# Designing a nanobody against an archaeal PadR-family protein

The target is a protein from a Thermoproteota archaeon that contains the N-terminal domain of a PadR transcription regulator. Its binding site is a largely helical surface where hydrophobic side chains lie beside charged ones. Every structure and binding effect described here is inferred by computation, not observed in an experiment.

Target sequence: MAPGRGPEMGRRWRWGARGAGLYGLYPTLVLLMISKGHTHGYEIKRRIEELTGSPLPEGLIYVTLRRLEASGLVVSTPVPGDPRGKRVYQLTPAGWQVLSARLAELRAMKGFIDAVLRFYEGGP

Starting nanobody: QVQLQESGGGLVQAGGSLRLSCAASGRTFSIRIMGWFRKAPGKEREFVAAIRWSDGSTYYADSVKGRFAFSRDNAKNTVYLQMNSLKPEDTAVYYCVADDLFNVVSPNPEAYLYWGQGTQVTVSS

Folding the sequences together gives this model.
């Protein structure tokens, strides 16, 4: 069973209000997927679900993209000639800087976690 | 889940002062930005001021710069907006806001996830 799929139903939070769970990483994961060439909302959501092994609430991707654009971290343009009005998302320079900073934070967290676990698992 | 509770609004004469407070509760450790927006009748919500938790940097809309001062309690769960030299055009409902996405201050209200209920400030001429 993949991590993050545990039964934490009794203290569930609203989107974006949950603590250290995978939802706290979701905006960073959206930026990451855009950086890898996944430029449409549905595609981004699908790739994140594949990466994390966890389904995401419907609509979360579009709320997240709207907030990222409002923060100046991504921009969107309509696909020319698309009657459905699909949008292509790209990182702004600020979006790239934020992604880099967040990934550096994740690397530091990994180092901390490794140190804690090594201490527990190490003998006297 | 973060809840924001404003206080300190009221009626004041032009040239006067008010101090708004916003107490944050819930999972406050994740907050990266706190700020204030205001909404006057017939106008869009307007950015007023913000503070970045990581370094304490403050940001102000040009319309309030020099008159308003943003500060935080040492306990770091409460922020204040000292409003001096108030003008009738400062009349609005003032909203405390917070964001846990990133260390990015934005004048766009859609960037902010958490909003208080608002407190009325009325400046009479």
């Amino acid at each position: 069973m993949a991590p993050g799929r545990g039964p934490e139903m009794g203290r569930r939070w609203r989107w974006g209000a949950r603590g250290a769970g995978l939802y706290g990483l979701y905006p960073t994961l959206v930026l990451l997927m855009i950086s890898k060439g996944h430029t449409h909302g549905y595609e981004i959501k699908r790739r994140i679900e594949e990466l994390t092994g966890s389904p995401l609430p419907e609509g979360l991707i579009y709320v997240t993209l709207r907030r990222l654009e409002a923060s100046g971290l991504v921009v969107s343009t309509p696909v020319p000639g698309d009657p459905r009005g699909k949008r292509v998302y790209q990182l702004t320079p600020a979006g790239w800087q934020v992604l880099s900073a967040r990934l550096a934070e994740l690397r530091a967290m990994k180092g901390f976690i490794d140190a804690v676990l090594r201490f527990y698992e190490g003998g006297p | 889940q973060v809840q924001l509770q404003e206080s300190g609004g009221g009626l004041v004469q032009a040239g006067g002062s008010l101090r708004l407070s916003c107490a944050a509760s819930g999972r406050t450790f994740s907050i990266r930005i706190m700020g204030w927006f205001r909404k006057a009748p017939g106008k869009e919500r307007e950015f007023v001021a913000a503070i970045r938790w990581s370094d304490g940097s403050t940001y102000y809309a040009d319309s309030v710069k020099g008159r308003f001062a943003f500060s935080r309690d040492n306990a770091k769960n409460t922020v204040y907006l000292q409003m001096n030299s108030l003008k009738p055009e400062d009349t609005a409902v003032y909203y405390c806001v917070a964001d846990d996405l990133f260390n990015v201050v934005s004048p766009n209200p859609e960037a902010y996830l958490y909003w208080g209920q608002g407190t009325q400030v009325t400046v009479s001429s």

Numbering runs sequentially along each chain, with no antibody numbering scheme. At the outset, the binder's CDR3 makes most of the contacts, reaching a hydrophobic patch (target P27, L31, L68, L73 and V98) and a helix bearing R66, R67, A70 and S71. From CDR1, binder R32 forms a salt bridge with target E105 while lying near the like-charged R102.

Edits always refer to the binder, and each design is compared with the incumbent, the best so far.

## CDR1 and the CDR3 contact surface

Does a design with R27->S, R32->W and L113->Y bind less well than the starting incumbent? Yes, it is predicted to bind less well. Binder R27 has no steady contact to lose, but R32 bridges to target E105 and L113 rests against target R67. The variant cannot be placed reliably, so its new contacts are unknown and no single edit can be blamed.

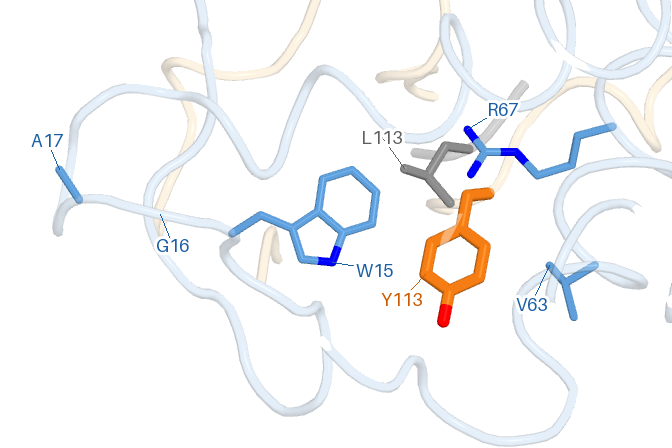
L113->Y near target V63 and R67, with the old side chain gray, the new one orange and target residues blue. These views use one predicted model apiece and draw its polar contacts as dashes; the text goes by what most predictions agree on, which may be fewer bonds.

Is a design with L101->F, F102->Y and L113->W a stronger or weaker binder? Much stronger, the prediction says. The binder shifts, and F101 takes over the hydrophobic patch from position 102. Where L101 reached only target P27 and R67, F101 meets P27, T28, L31, L68, L73, V98 and R102, with a backbone hydrogen bond to R102. Y102 settles at the edge, against target S71, L73 and V98.

W113 keeps the contact with target R67 and extends to L60 and V63, while binder D100 gains a salt bridge to R67. Larger aromatic rings plausibly bury more greasy surface, although the credit belongs to the set. All three edits enter the incumbent.

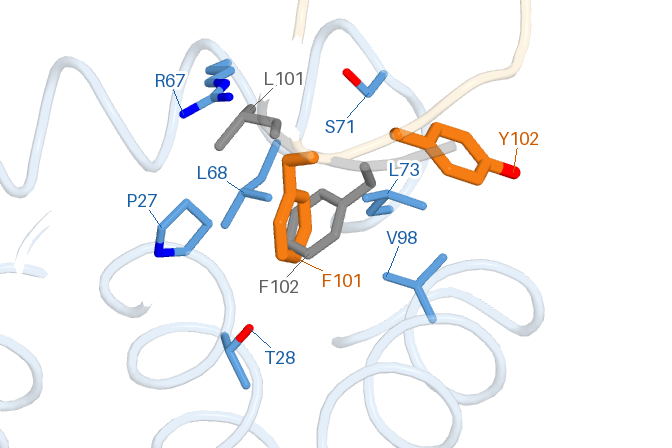
L101->F and F102->Y among target P27, T28, L68, S71, L73 and V98.

Should we consider R32->Y with F101->N and A111->V a downgrade? Yes, a large predicted downgrade, with no dependable pose. The edits remove the charge that pairs with target E105, put a polar amide in the hydrophobic patch, and enlarge an alanine lying against target A70 and S71. Any of these could contribute.

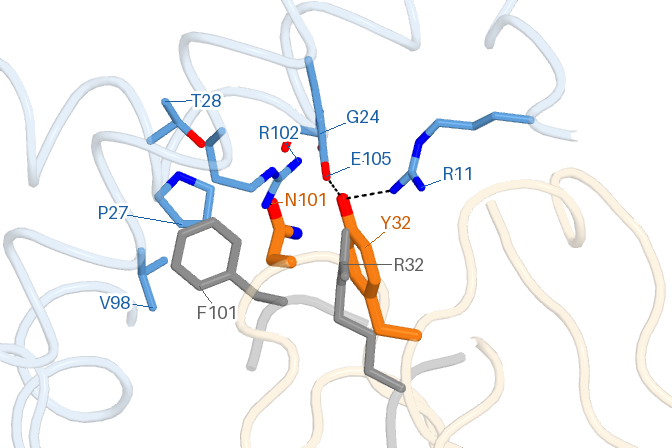
F101->N and R32->Y, with target P27, T28, V98, R102 and E105.

Is there any binding penalty from E110->D in CDR3? None; the model gives it a bonus, and D110 joins the incumbent. Both acids lie against target R66 and form a salt bridge with it. The pose shifts, so the shorter side chain may allow better seating, but the contacts alone do not explain the gain.

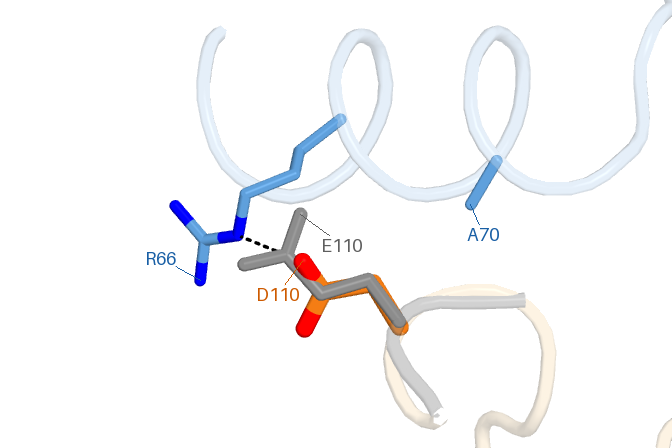
E110->D beside target R66 and A70.

Do R27->S, F101->N and D110->R together favour binding or disfavour it? They are computed to disfavour it heavily, and no trustworthy pose emerges. Binder R27 has no steady partner, but the hydrophobic patch loses its phenyl ring, and target R66 is offered a like charge in place of an acid. Both are plausible liabilities that this design cannot separate.

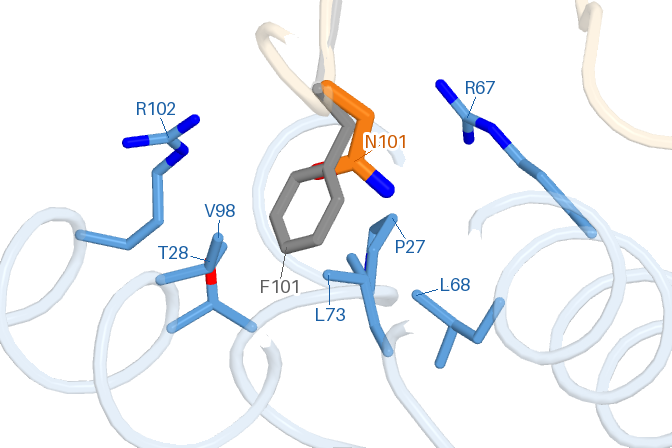
F101->N, with the variant laid onto the earlier design's pose, near target P27, L68, L73 and V98.

## The rim of the interface

Suppose N103->D were present in CDR3: would the nanobody become a poorer binder? No, it is expected to become a better one, and D103 is carried forward. The pose moves, yet neither residue holds a steady target contact. Extra negative charge may suit this arginine-rich site, but no direct interaction accounts for the result.

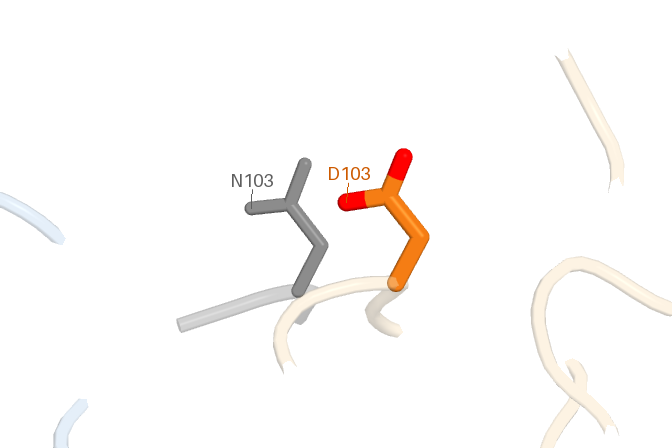
N103->D, with no target residue close enough to be drawn.

Does the N108->L design bind less well than the incumbent? No, about as well in the model, so N108 stays. Either side chain leans on target A70. Binder V104 replaces Y102 against target S71, and W113 picks up target G10, with no clear net benefit.

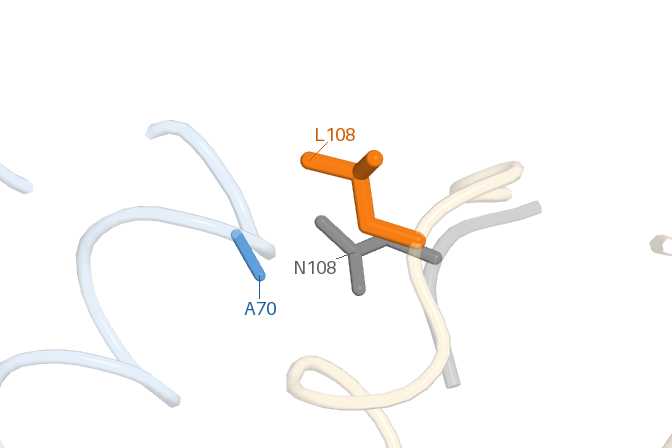
N108->L beside target A70.

Is the R32->N design a stronger or weaker binder? It is predicted to be far weaker. The short, neutral asparagine loses the salt bridge to target E105 and finds no other steady partner. As the pose shifts, binder D110 slips off target R66 and W113 off L60. We can infer that R32 helps position the whole nanobody, despite its nearness to target R102.

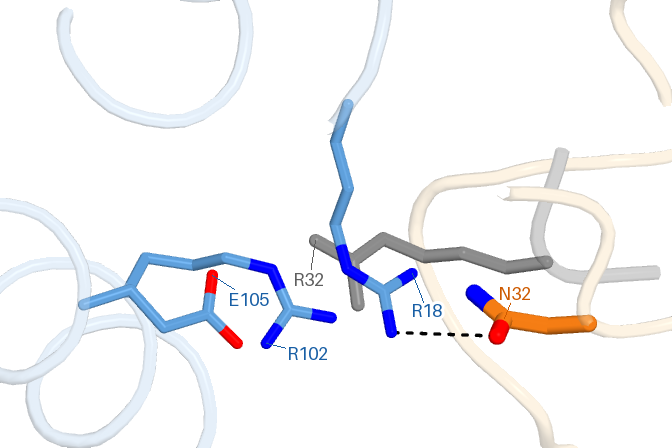
R32->N, with target R18, R102 and E105.

## The edge of the hydrophobic patch

Would Y102->W count as a downgrade? Yes, a predicted downgrade. Tryptophan keeps tyrosine's contacts with target L73 and V98 but misses S71. The larger ring gains no new partner, which suggests that this edge does not reward extra bulk.

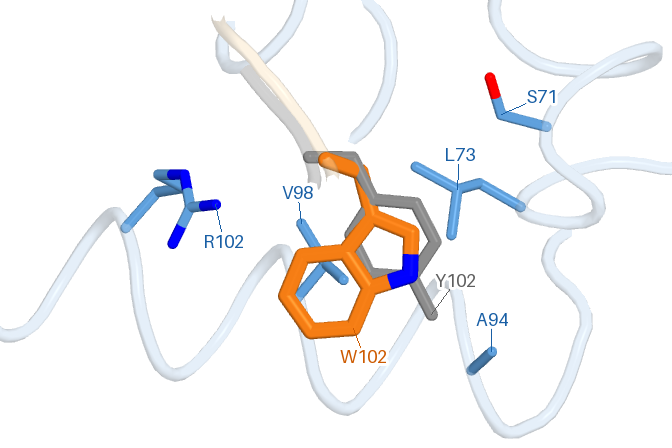
Y102->W near target S71, L73 and V98.

Does Y102->I carry any binding penalty? Yes, a computed penalty. Isoleucine keeps target S71 but loses L73 and V98, perhaps because it lacks the ring's reach. In the shifted pose, binder D103 bridges to target R102 and framework W115 meets target G6 and P7, yet these gains do not make up the difference.

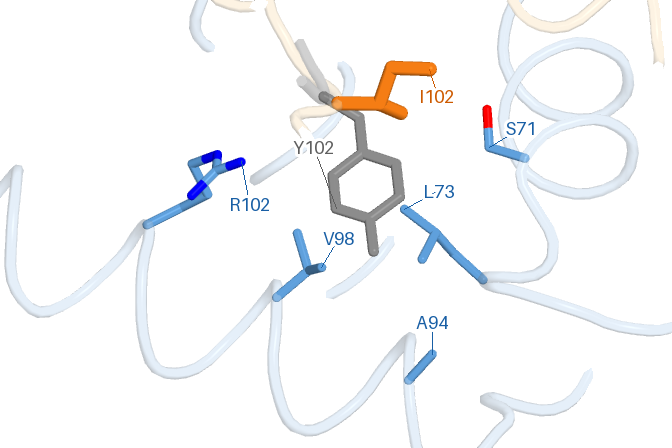
Y102->I near target S71, L73 and V98.

## Along the helix and across to CDR1

Does N108->S favour binding or disfavour it? Neither, the prediction suggests, and the incumbent stands. Serine only grazes target A70, where asparagine rests. The pose shifts, binder R45 hydrogen-bonds to the backbone of target G4, and V104 again replaces Y102 at target S71. Position 108 appears tolerant.

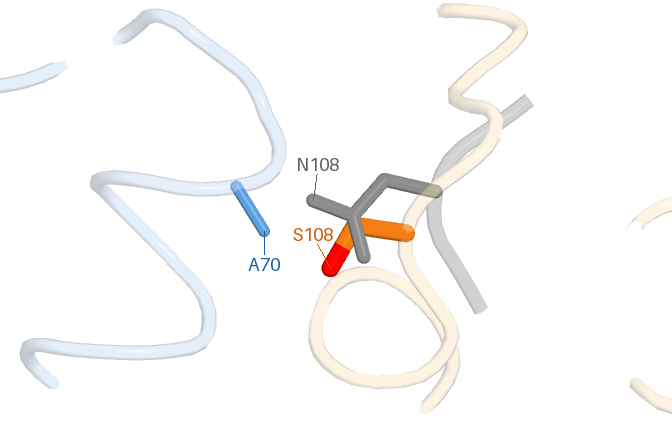
N108->S beside target A70.

Suppose we make D100->E in CDR3: is the result a poorer binder? Yes, it is modelled as a far poorer one. The aspartate forms a salt bridge with target R67, whereas the glutamate variant has no reliable placement. The charge is unchanged, so the added methylene may upset a tight geometry.

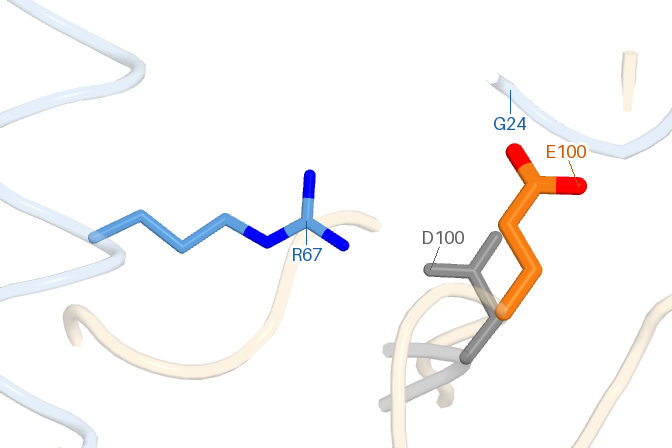
D100->E near target G24 and R67.

Does a design with D99->Q, Y102->G and W113->V bind less well? Yes, far less well by prediction. Q99 trades a salt bridge with target R67 for a hydrogen bond to S71, and the shifted D100 loses its bridge too. G102 merely brushes target L73, V98 and R102, while V113 keeps R67 but no longer reaches L60 or V63. Binder D103 gains a bridge to target R102, apparently too little to offset the combined losses.

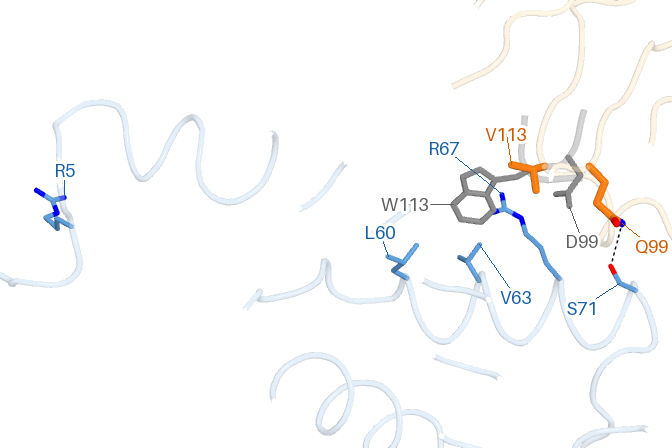
W113->V and D99->Q, with target L60, V63, R67 and S71.

Is a design with T58->I, Y102->S and N108->L stronger or weaker? Neither; its predicted binding is about on par, and the incumbent stays. Position 58, in CDR2, has no steady contact before or after, and L108 still meets target A70. S102 makes only glancing contacts, and W113 loses target L60. A new bridge from binder D103 to target R102 may compensate, though it also appears in weaker designs. In this combination, at least, the tyrosine seems dispensable.

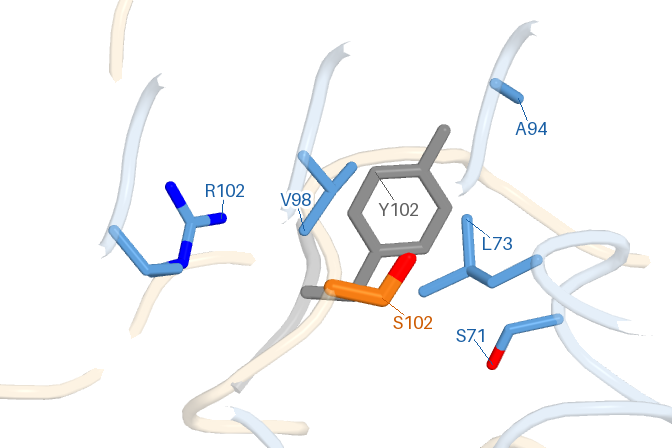
Y102->S near target S71, L73, V98 and R102.

Should R32->K with D110->E and A111->K be considered a downgrade? Yes, a steep one in the model. K32 stays near the like-charged target R102 but loses the bridge to E105. E110 forms a salt bridge with target R66, which D110 by now only rests against, and K111 keeps alanine's contacts while adding a hydrogen bond to target S71. The pose shifts, with binder F101 losing target T28 and Y102 losing S71. The missing E105 bridge is a reasonable suspect, though not isolated here.

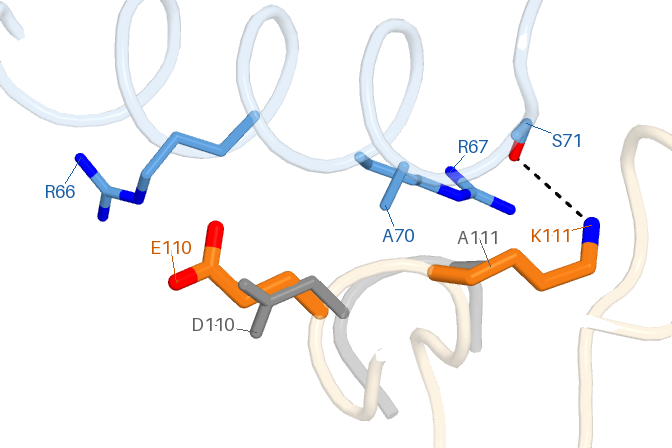
A111->K and D110->E along target R66, R67, A70 and S71.

Is there any binding penalty from R32->D? Yes, a large predicted penalty. An acid might in principle pair with target R102, but D32 makes no steady contact, the bridge to E105 disappears and the pose moves. Arginine's reach and charge together seem to be what suits this spot.

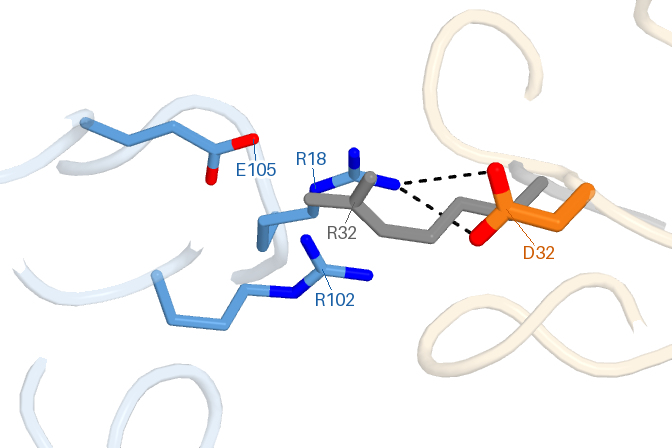
R32->D, with target R18, R102 and E105.

## What this target wants

The best design overall carries L101->F, F102->Y, N103->D, E110->D and L113->W. It is predicted to bind far better than the starting nanobody, and its interface is modelled with confidence.

Final nanobody: QVQLQESGGGLVQAGGSLRLSCAASGRTFSIRIMGWFRKAPGKEREFVAAIRWSDGSTYYADSVKGRFAFSRDNAKNTVYLQMNSLKPEDTAVYYCVADDFYDVVSPNPDAYWYWGQGTQVTVSS

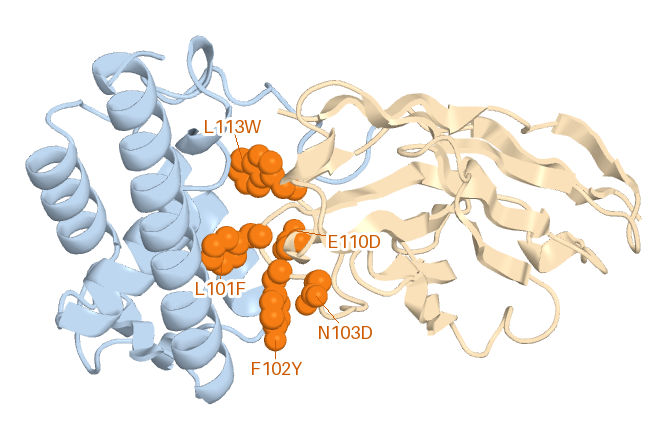
The final complex, with the target pale blue, the binder pale orange and side chains that differ from the start as orange spheres.

The predictions favour an aromatic CDR3, with F101 in the hydrophobic patch, Y102 at its edge and W113 across target L60, V63 and R67, though these arrived together. They also favour short acids: binder D99 and D100 paired with target R67, D110 beside R66, and D103 without a steady partner. In CDR1, they favour keeping R32 for its bridge to target E105. Binder position 108 accepts asparagine, leucine or serine about equally.

The predictions argue against replacing binder R32, lengthening D100, or putting tryptophan or isoleucine at 102. Asparagine at 101, arginine at 110, glutamine at 99, valine at 113 and larger residues at 111 also look risky, but each appears only alongside other edits.